The target was the putative regulatory protein GYA87_06135 from the Terrabacteria group, possibly a single domain of it.

Target sequence: MTLANIGFGNLVSISRIISIVSPDSSPIKRLIQEAREEHRIIDATQGRKTRSVLITDSNHVILSAIQPDTIATRFESI

The binder was an antibody Fv, numbered here sequentially along each chain.

Starting design: VH: EVQLQQSGPELEKPGASVKISCKASGYTFTDFDMNWVKQSNGKSLEWIGNIDPGTGKTSYNQKFKGRATLTVDKSSSTAYMQLKSLTSEDSAVYYCARAIGTDGAFGYWGQGTTLTVSS VL: DIQMTQSPASLSASVGETVTITCRASKNIYKNLAWYQQKQGKSPQLLVYNADNLAEGVPSRFSGSGSGTQFSLKINSLQPEDFGSYYCQHYYDDPYTFGGGTKLEIK

Predicted starting complex, target first:
Amino acid sequence: MTLANIGFGNLVSISRIISIVSPDSSPIKRLIQEAREEHRIIDATQGRKTRSVLITDSNHVILSAIQPDTIATRFESI
Amino acid sequence: EVQLQQSGPELEKPGASVKISCKASGYTFTDFDMNWVKQSNGKSLEWIGNIDPGTGKTSYNQKFKGRATLTVDKSSSTAYMQLKSLTSEDSAVYYCARAIGTDGAFGYWGQGTTLTVSS
Amino acid sequence: DIQMTQSPASLSASVGETVTITCRASKNIYKNLAWYQQKQGKSPQLLVYNADNLAEGVPSRFSGSGSGTQFSLKINSLQPEDFGSYYCQHYYDDPYTFGGGTKLEIK
Repeated sequence: MTLANIGFGNLVSISRIISIVSPDSSPIKRLIQEAREEHRIIDATQGRKTRSVLITDSNHVILSAIQPDTIATRFESI
Repeated sequence: EVQLQQSGPELEKPGASVKISCKASGYTFTDFDMNWVKQSNGKSLEWIGNIDPGTGKTSYNQKFKGRATLTVDKSSSTAYMQLKSLTSEDSAVYYCARAIGTDGAFGYWGQGTTLTVSS
Repeated sequence: DIQMTQSPASLSASVGETVTITCRASKNIYKNLAWYQQKQGKSPQLLVYNADNLAEGVPSRFSGSGSGTQFSLKINSLQPEDFGSYYCQHYYDDPYTFGGGTKLEIK
């Protein structure tokens, strides 16, 4: 199992992440809100601005304050 | 303690430009968006737009797009709002505001900057 | 743009009464709604965020409720310091629009 840091020492399994997207678009905003209502949010931001939204193969939605490009670089360097 | 300190009152003529500053302290400036709000006649509140100080990305209310410009200076933790082509309808109090957390309600407000545009 | 319709525009009440101010969104904003209090000559102050969470330092006589498109701010046992203007605002999608405000006057 390969793990990557997505901010503040929070780790994710790289192989379980389907996509890394920006929170800025209307479809992603709706996805986040629906995940929140269904208790599928994992908030890893420590209250900072959300910059990345990670979608898991278990249909969880992970929020990170780290930009998507930075997370992608961390995934690739492992 | 989070504090937002705005520049002082402005008196301008129609057609001029103005630049209002908002100096932030008590938090990591690049972690949160800075928002700008116009209050007309002591009543109506309108969101002008925001800026991500970490990336420089802006979003504007279409009503102000093309006339308002939001910028930051990361080294001084200061946000700026510029309005150009001023008219008397721009006479208002302008606030900077920061969310209490991730894309949330505005928990921290500057003291306001009064702009008067008169001929 | 999401429209925020706030009512009433003005309200007069006595100390000790309970008042309710309402806000309706033109689209589903889930719980992305704030309530602000503004006293004359001062900046707005956050009272409620995420529809029903009290901001730090806000007295427990204030409460927010609602989700989707219908929201309320309730003030129990009204105090003299509660007079001023109240505004709702959504922060779901750009632009982040405000309600028209409610001026609360104490008799």

The site had two parts. The light chain met a target helix bearing S26, K29, R30, Q33, E34 and E37, while the heavy chain met a basic loop and strand running from T45 through R48 and K49 to R51. Binder residues are labelled heavy or light below, and unlabelled residues belong to the target.

All structures and changes in binding were computed, not measured. Each trial was compared with the baseline, the best design up to that point.

## Trial 1: light Y92→W and D93→S

In CDR-L3, light Y92 packed against Q33, while light D93 hydrogen-bonded to S26 and formed a salt bridge with K29. The predicted verdict on the pair was unchanged binding, so the baseline stayed. The tryptophan covered K29, R30 and Q33 and made a backbone hydrogen bond to K29, but the serine only grazed K29. A gain may have offset a loss.

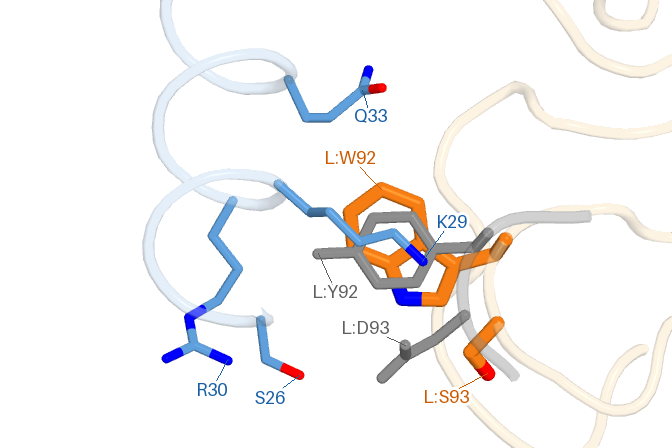
Light Y92→W and D93→S beside target S26, K29, R30 and Q33, with old side chains gray, new ones orange and target residues blue. In every panel, a dashed line is a polar contact in that particular model; the description keeps to bonds found in a majority of the models.

## Trial 2: light D93→G

This substitution removed the side chain that engaged S26 and K29. The variant was predicted to bind less strongly and was dropped. Glycine kept neither the hydrogen bond nor the salt bridge, the likely cost.

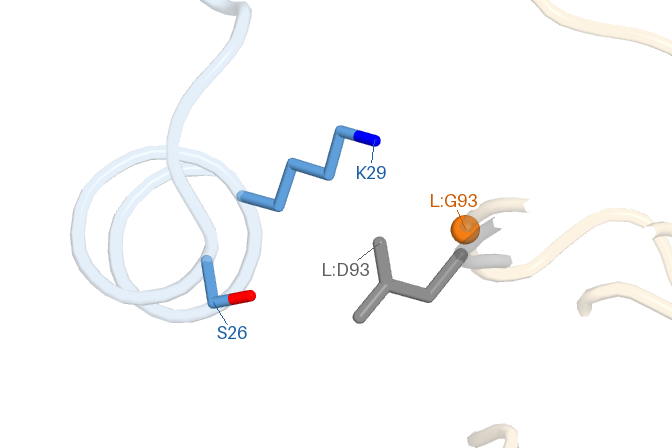
Light D93→G near target S26 and K29.

## Trial 3: heavy T102→D

Heavy T102, in CDR-H3, hydrogen-bonded to T45 and paired backbone to backbone with G47. Carrying the aspartate, the modelled complex appeared more stable and became the baseline. Heavy D102 kept the G47 bond, packed against T50 and hydrogen-bonded to both its side chain and backbone. These bonds apparently outweighed losing T45 and approaching the like charge of D43.

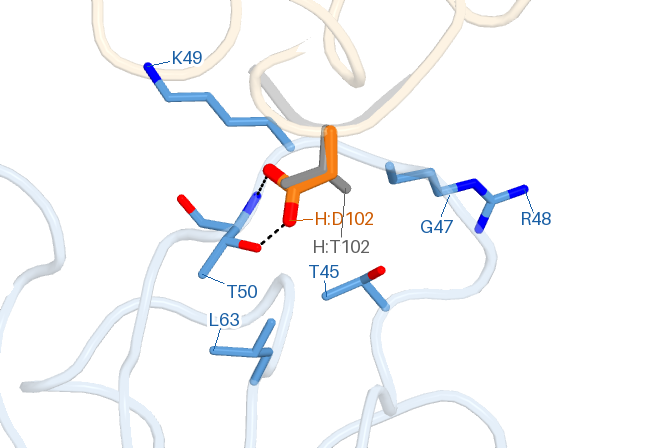
Heavy T102→D among target T45, G47, R48, K49, T50 and L63.

## Trial 4: heavy D102→E and light Y92→R

Heavy D102 held G47 and T50, and light Y92 now lay against K29 and Q33. In silico, the pair looked like a major downgrade and was discarded. No reliable bound arrangement emerged. Glutamate may have overreached T50, or arginine may have been repelled by K29 and R30, but the effects could not be separated.

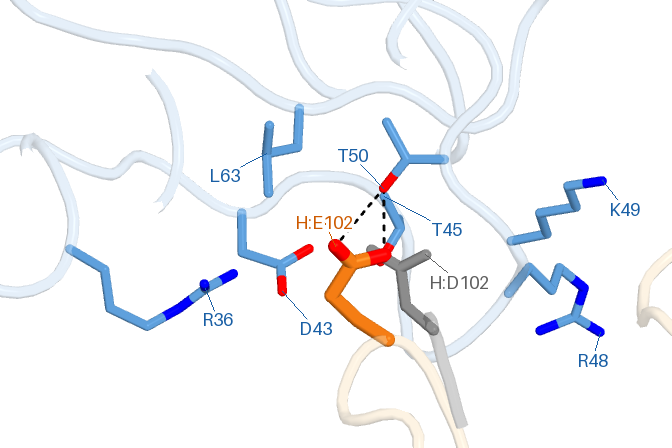
Heavy D102→E near target D43, T45, R48, K49 and T50.

## Trial 5: heavy F32→D

Heavy F32, in CDR-H1, packed against R48. The change was predicted to hurt binding and was not kept. The aspartate merely brushed G47, R48 and K49, and heavy D102 lost its backbone bond to G47. Even beside a basic loop, a ring supporting the arginine seemed more useful than another negative charge.

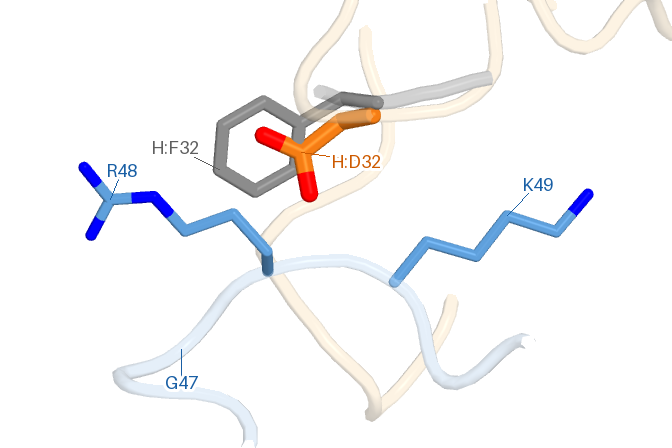
Heavy F32→D beside target G47, R48 and K49.

## Trial 6: light Y92→G

This substitution removed the ring lying on K29 and Q33. It appeared to impair binding in the model, so the baseline stood. Glycine made no lasting contact, the K29 salt bridge passed from light D93 to light D94, and heavy D102 lost its G47 bond. The ring probably helped seat the wider interface.

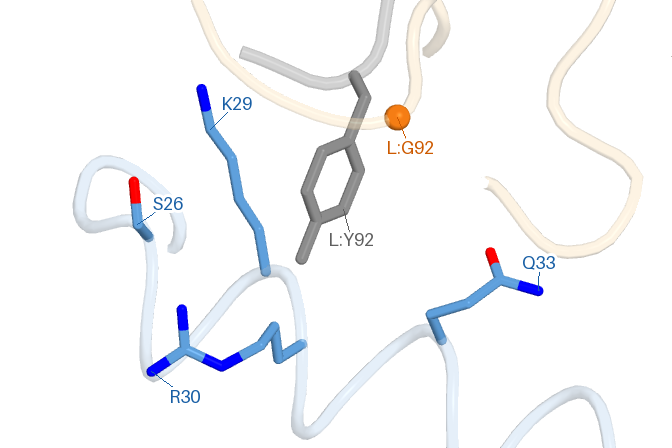
Light Y92→G near target S26, K29, R30 and Q33.

## Trial 7: light Y92→F

Here the tyrosine on K29 and Q33 lost only its hydroxyl. The predicted verdict was improved binding, and the substitution was carried forward. Phenylalanine packed against R30 as well as K29 and Q33. A nonpolar ring plausibly suited the hydrocarbon stems of these long side chains.

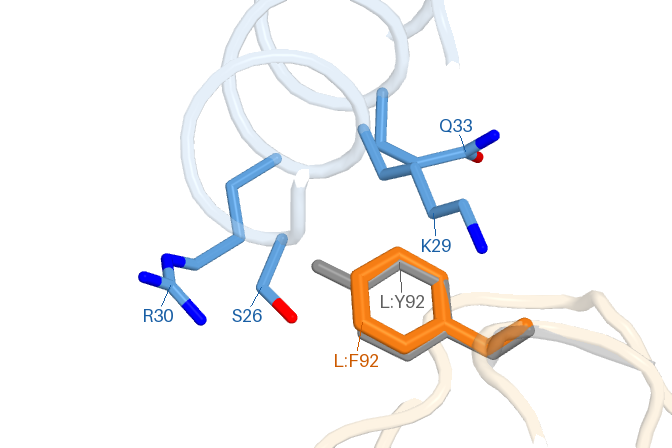
Light Y92→F beside target S26, K29, R30 and Q33.

## Trial 8: heavy D52→N and light Y30→W

Heavy D52, in CDR-H2, formed salt bridges with K49 and R51. Light Y30, in CDR-L1, packed against Q33, E34 and E37 and hydrogen-bonded to E34. The variant was expected to bind far less strongly and was set aside. The model gave no trustworthy complex, so the lost charge, the altered ring or both could have been responsible.

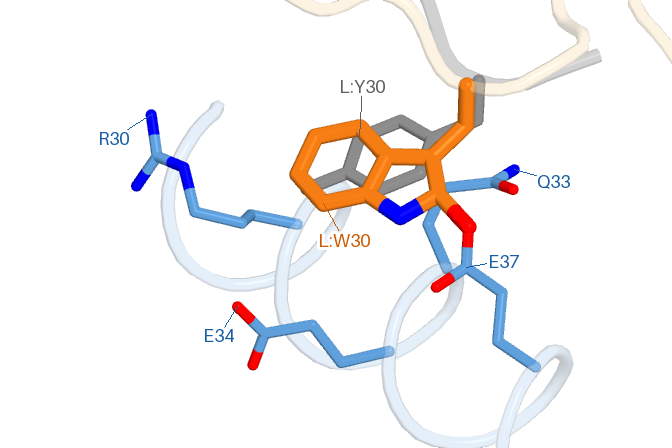
Light Y30→W near target R30, Q33, E34 and E37.

## Trial 9: heavy D52→S

This time only the aspartate bridging K49 and R51 was replaced. Carrying serine, the modelled complex appeared much less stable, and the baseline remained. Serine hardly reached either residue, and heavy T55 lost its packing against Q67. A small, neutral side chain apparently could not replace the charge.

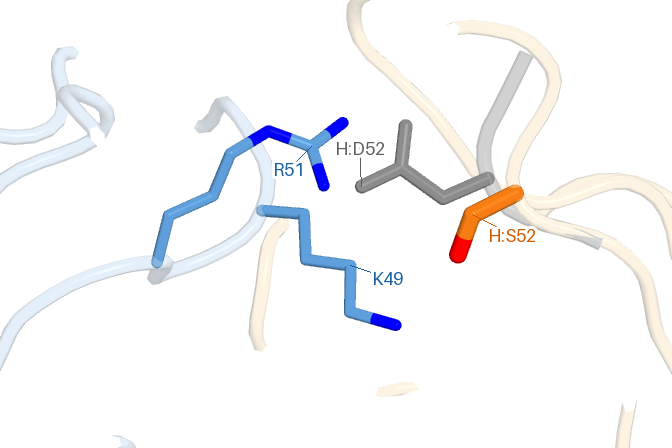
Heavy D52→S beside target K49 and R51.

## Trial 10: heavy G54→E and light N32→T

Heavy G54, in CDR-H2, only skimmed R51, and light N32, in CDR-L1, hydrogen-bonded to Q33. In silico, the pair looked like an upgrade, and both joined the baseline. The glutamate packed against R51 and formed a salt bridge with it, while the threonine packed against Q33. Heavy F32 gained contact with G47, and heavy T55 left Q67. The salt bridge was a plausible contributor, but neither substitution was tested alone.

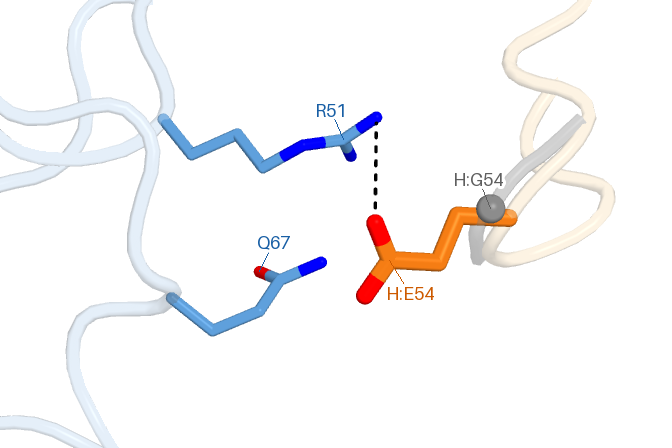
Heavy G54→E near target R51 and Q67.

## Trial 11: heavy F32→Y and I100→Y

Heavy F32 rested on G47 and R48, while heavy I100, in CDR-H3, had no consistent target contact. The change was predicted to be neutral and was not adopted. Heavy Y32 kept the same packing, heavy Y100 found no partner, and heavy D102 lost one hydrogen bond to T50. Either ring seemed able to support R48.

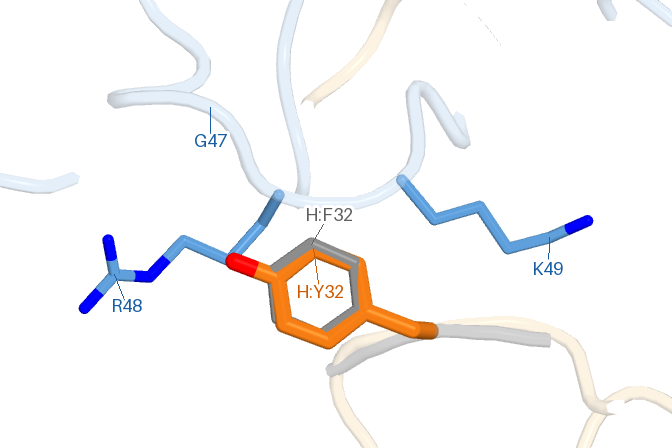
Heavy F32→Y beside target G47, R48 and K49.

## Trial 12: light Y30→E

Light Y30 by now spanned R30, Q33, E34 and E37, still hydrogen-bonding to E34. The substitution appeared to impair predicted binding severely and was dropped. Glutamate packed only against Q33, while light T32 lost its packing on Q33 and light F92 on K29. Losing the broad ring probably mattered, perhaps compounded by repulsion from E34 and E37.

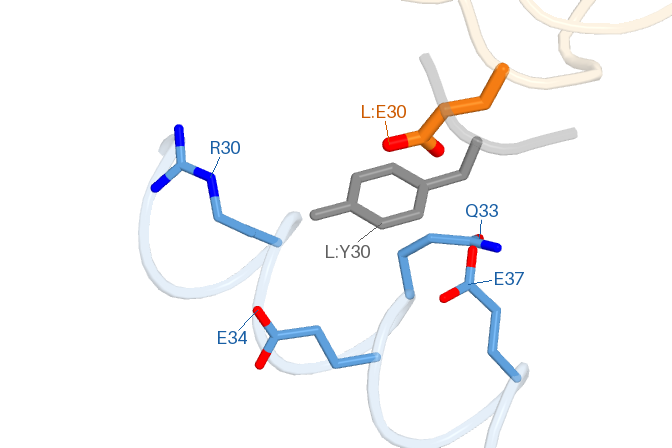
Light Y30→E facing target R30, Q33, E34 and E37.

## Trial 13: heavy D52→E

In this baseline, heavy D52 packed against K49 and formed a salt bridge with R51. The predicted verdict was sharply reduced binding, so aspartate stayed. The longer glutamate paired with K49 instead, and heavy E54 lost its packing against R51. The position seemed to need the right reach as well as a negative charge.

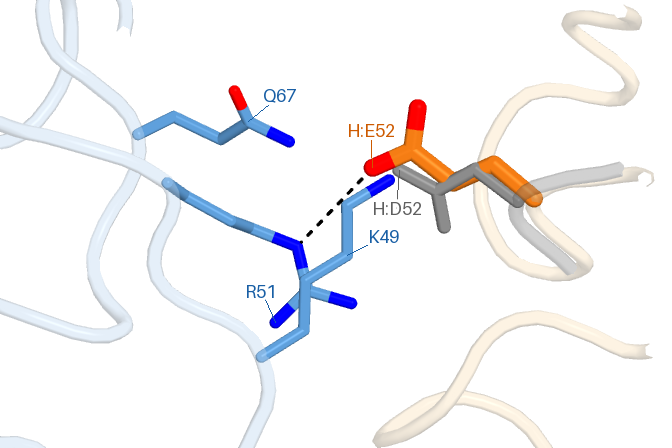
Heavy D52→E near target K49, R51 and Q67.

## Trial 14: light Y30→K

A positive side chain replaced the tyrosine spanning R30, Q33, E34 and E37. The variant was predicted to bind far more weakly and was not retained. Lysine engaged only E37, through packing and a salt bridge, while heavy E54 lost its bridge to R51 and light F92 its packing on K29. Since both charges fared poorly here, the tyrosine's broad coverage was probably what counted.

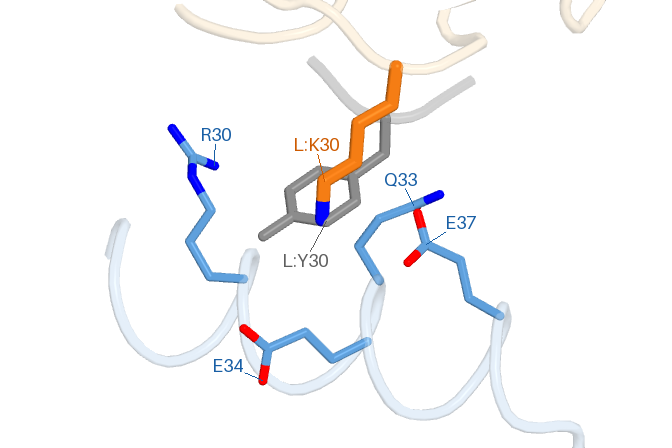
Light Y30→K facing target R30, Q33, E34 and E37.

## Trial 15: light D52→N

Light D52, in CDR-L2, made no sustained contact with the target. Carrying asparagine, the modelled complex appeared about as stable as the baseline, which was kept. The new residue also stayed clear of the target, likely explaining the lack of effect.

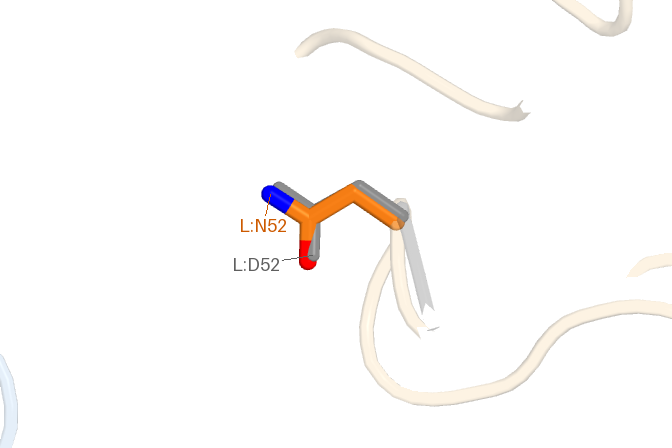
Light D52→N, with no target residue close enough to be drawn.

## What the target wanted

The best design came from trial 10 and carried heavy G54→E and T102→D with light N32→T and Y92→F. It was predicted to bind far better than the start, with a confidently modelled interface.

Final design: VH: EVQLQQSGPELEKPGASVKISCKASGYTFTDFDMNWVKQSNGKSLEWIGNIDPETGKTSYNQKFKGRATLTVDKSSSTAYMQLKSLTSEDSAVYYCARAIGDDGAFGYWGQGTTLTVSS VL: DIQMTQSPASLSASVGETVTITCRASKNIYKTLAWYQQKQGKSPQLLVYNADNLAEGVPSRFSGSGSGTQFSLKINSLQPEDFGSYYCQHYFDDPYTFGGGTKLEIK

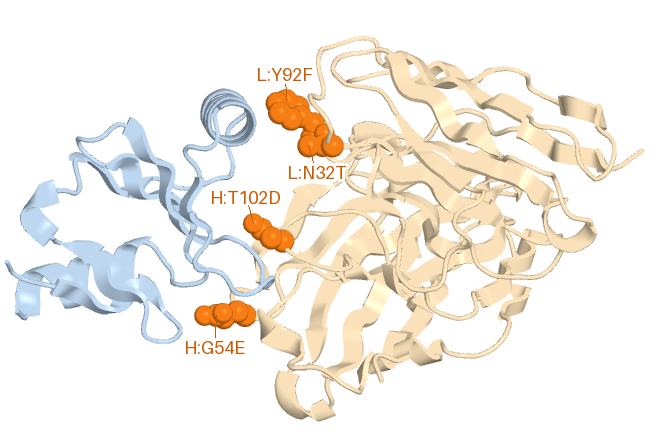
The final complex, with the target pale blue, the binder pale orange and side chains differing from the start as orange spheres.

Against the target's basic loop and strand, the predictions favored well-placed acids: aspartate at heavy 52 for K49 and R51, and aspartate at heavy 102 for hydrogen bonds to T50. Glutamate at heavy 54 added a bridge to R51, though its benefit was seen only alongside light T32. Heavy D31 and D33, never varied, paired with R48 and K49, while heavy 32 suited an aromatic ring against R48.

Along the helix, the predictions favored aromatic packing, with tyrosine at light 30 and phenylalanine at light 92, plus aspartate at light 93 for S26 and K29. They argued against trading interface rings for charges, reducing light 92 or 93 to glycine, and lengthening or neutralizing heavy D52. Substitutions at positions out of contact with the target brought no predicted gain.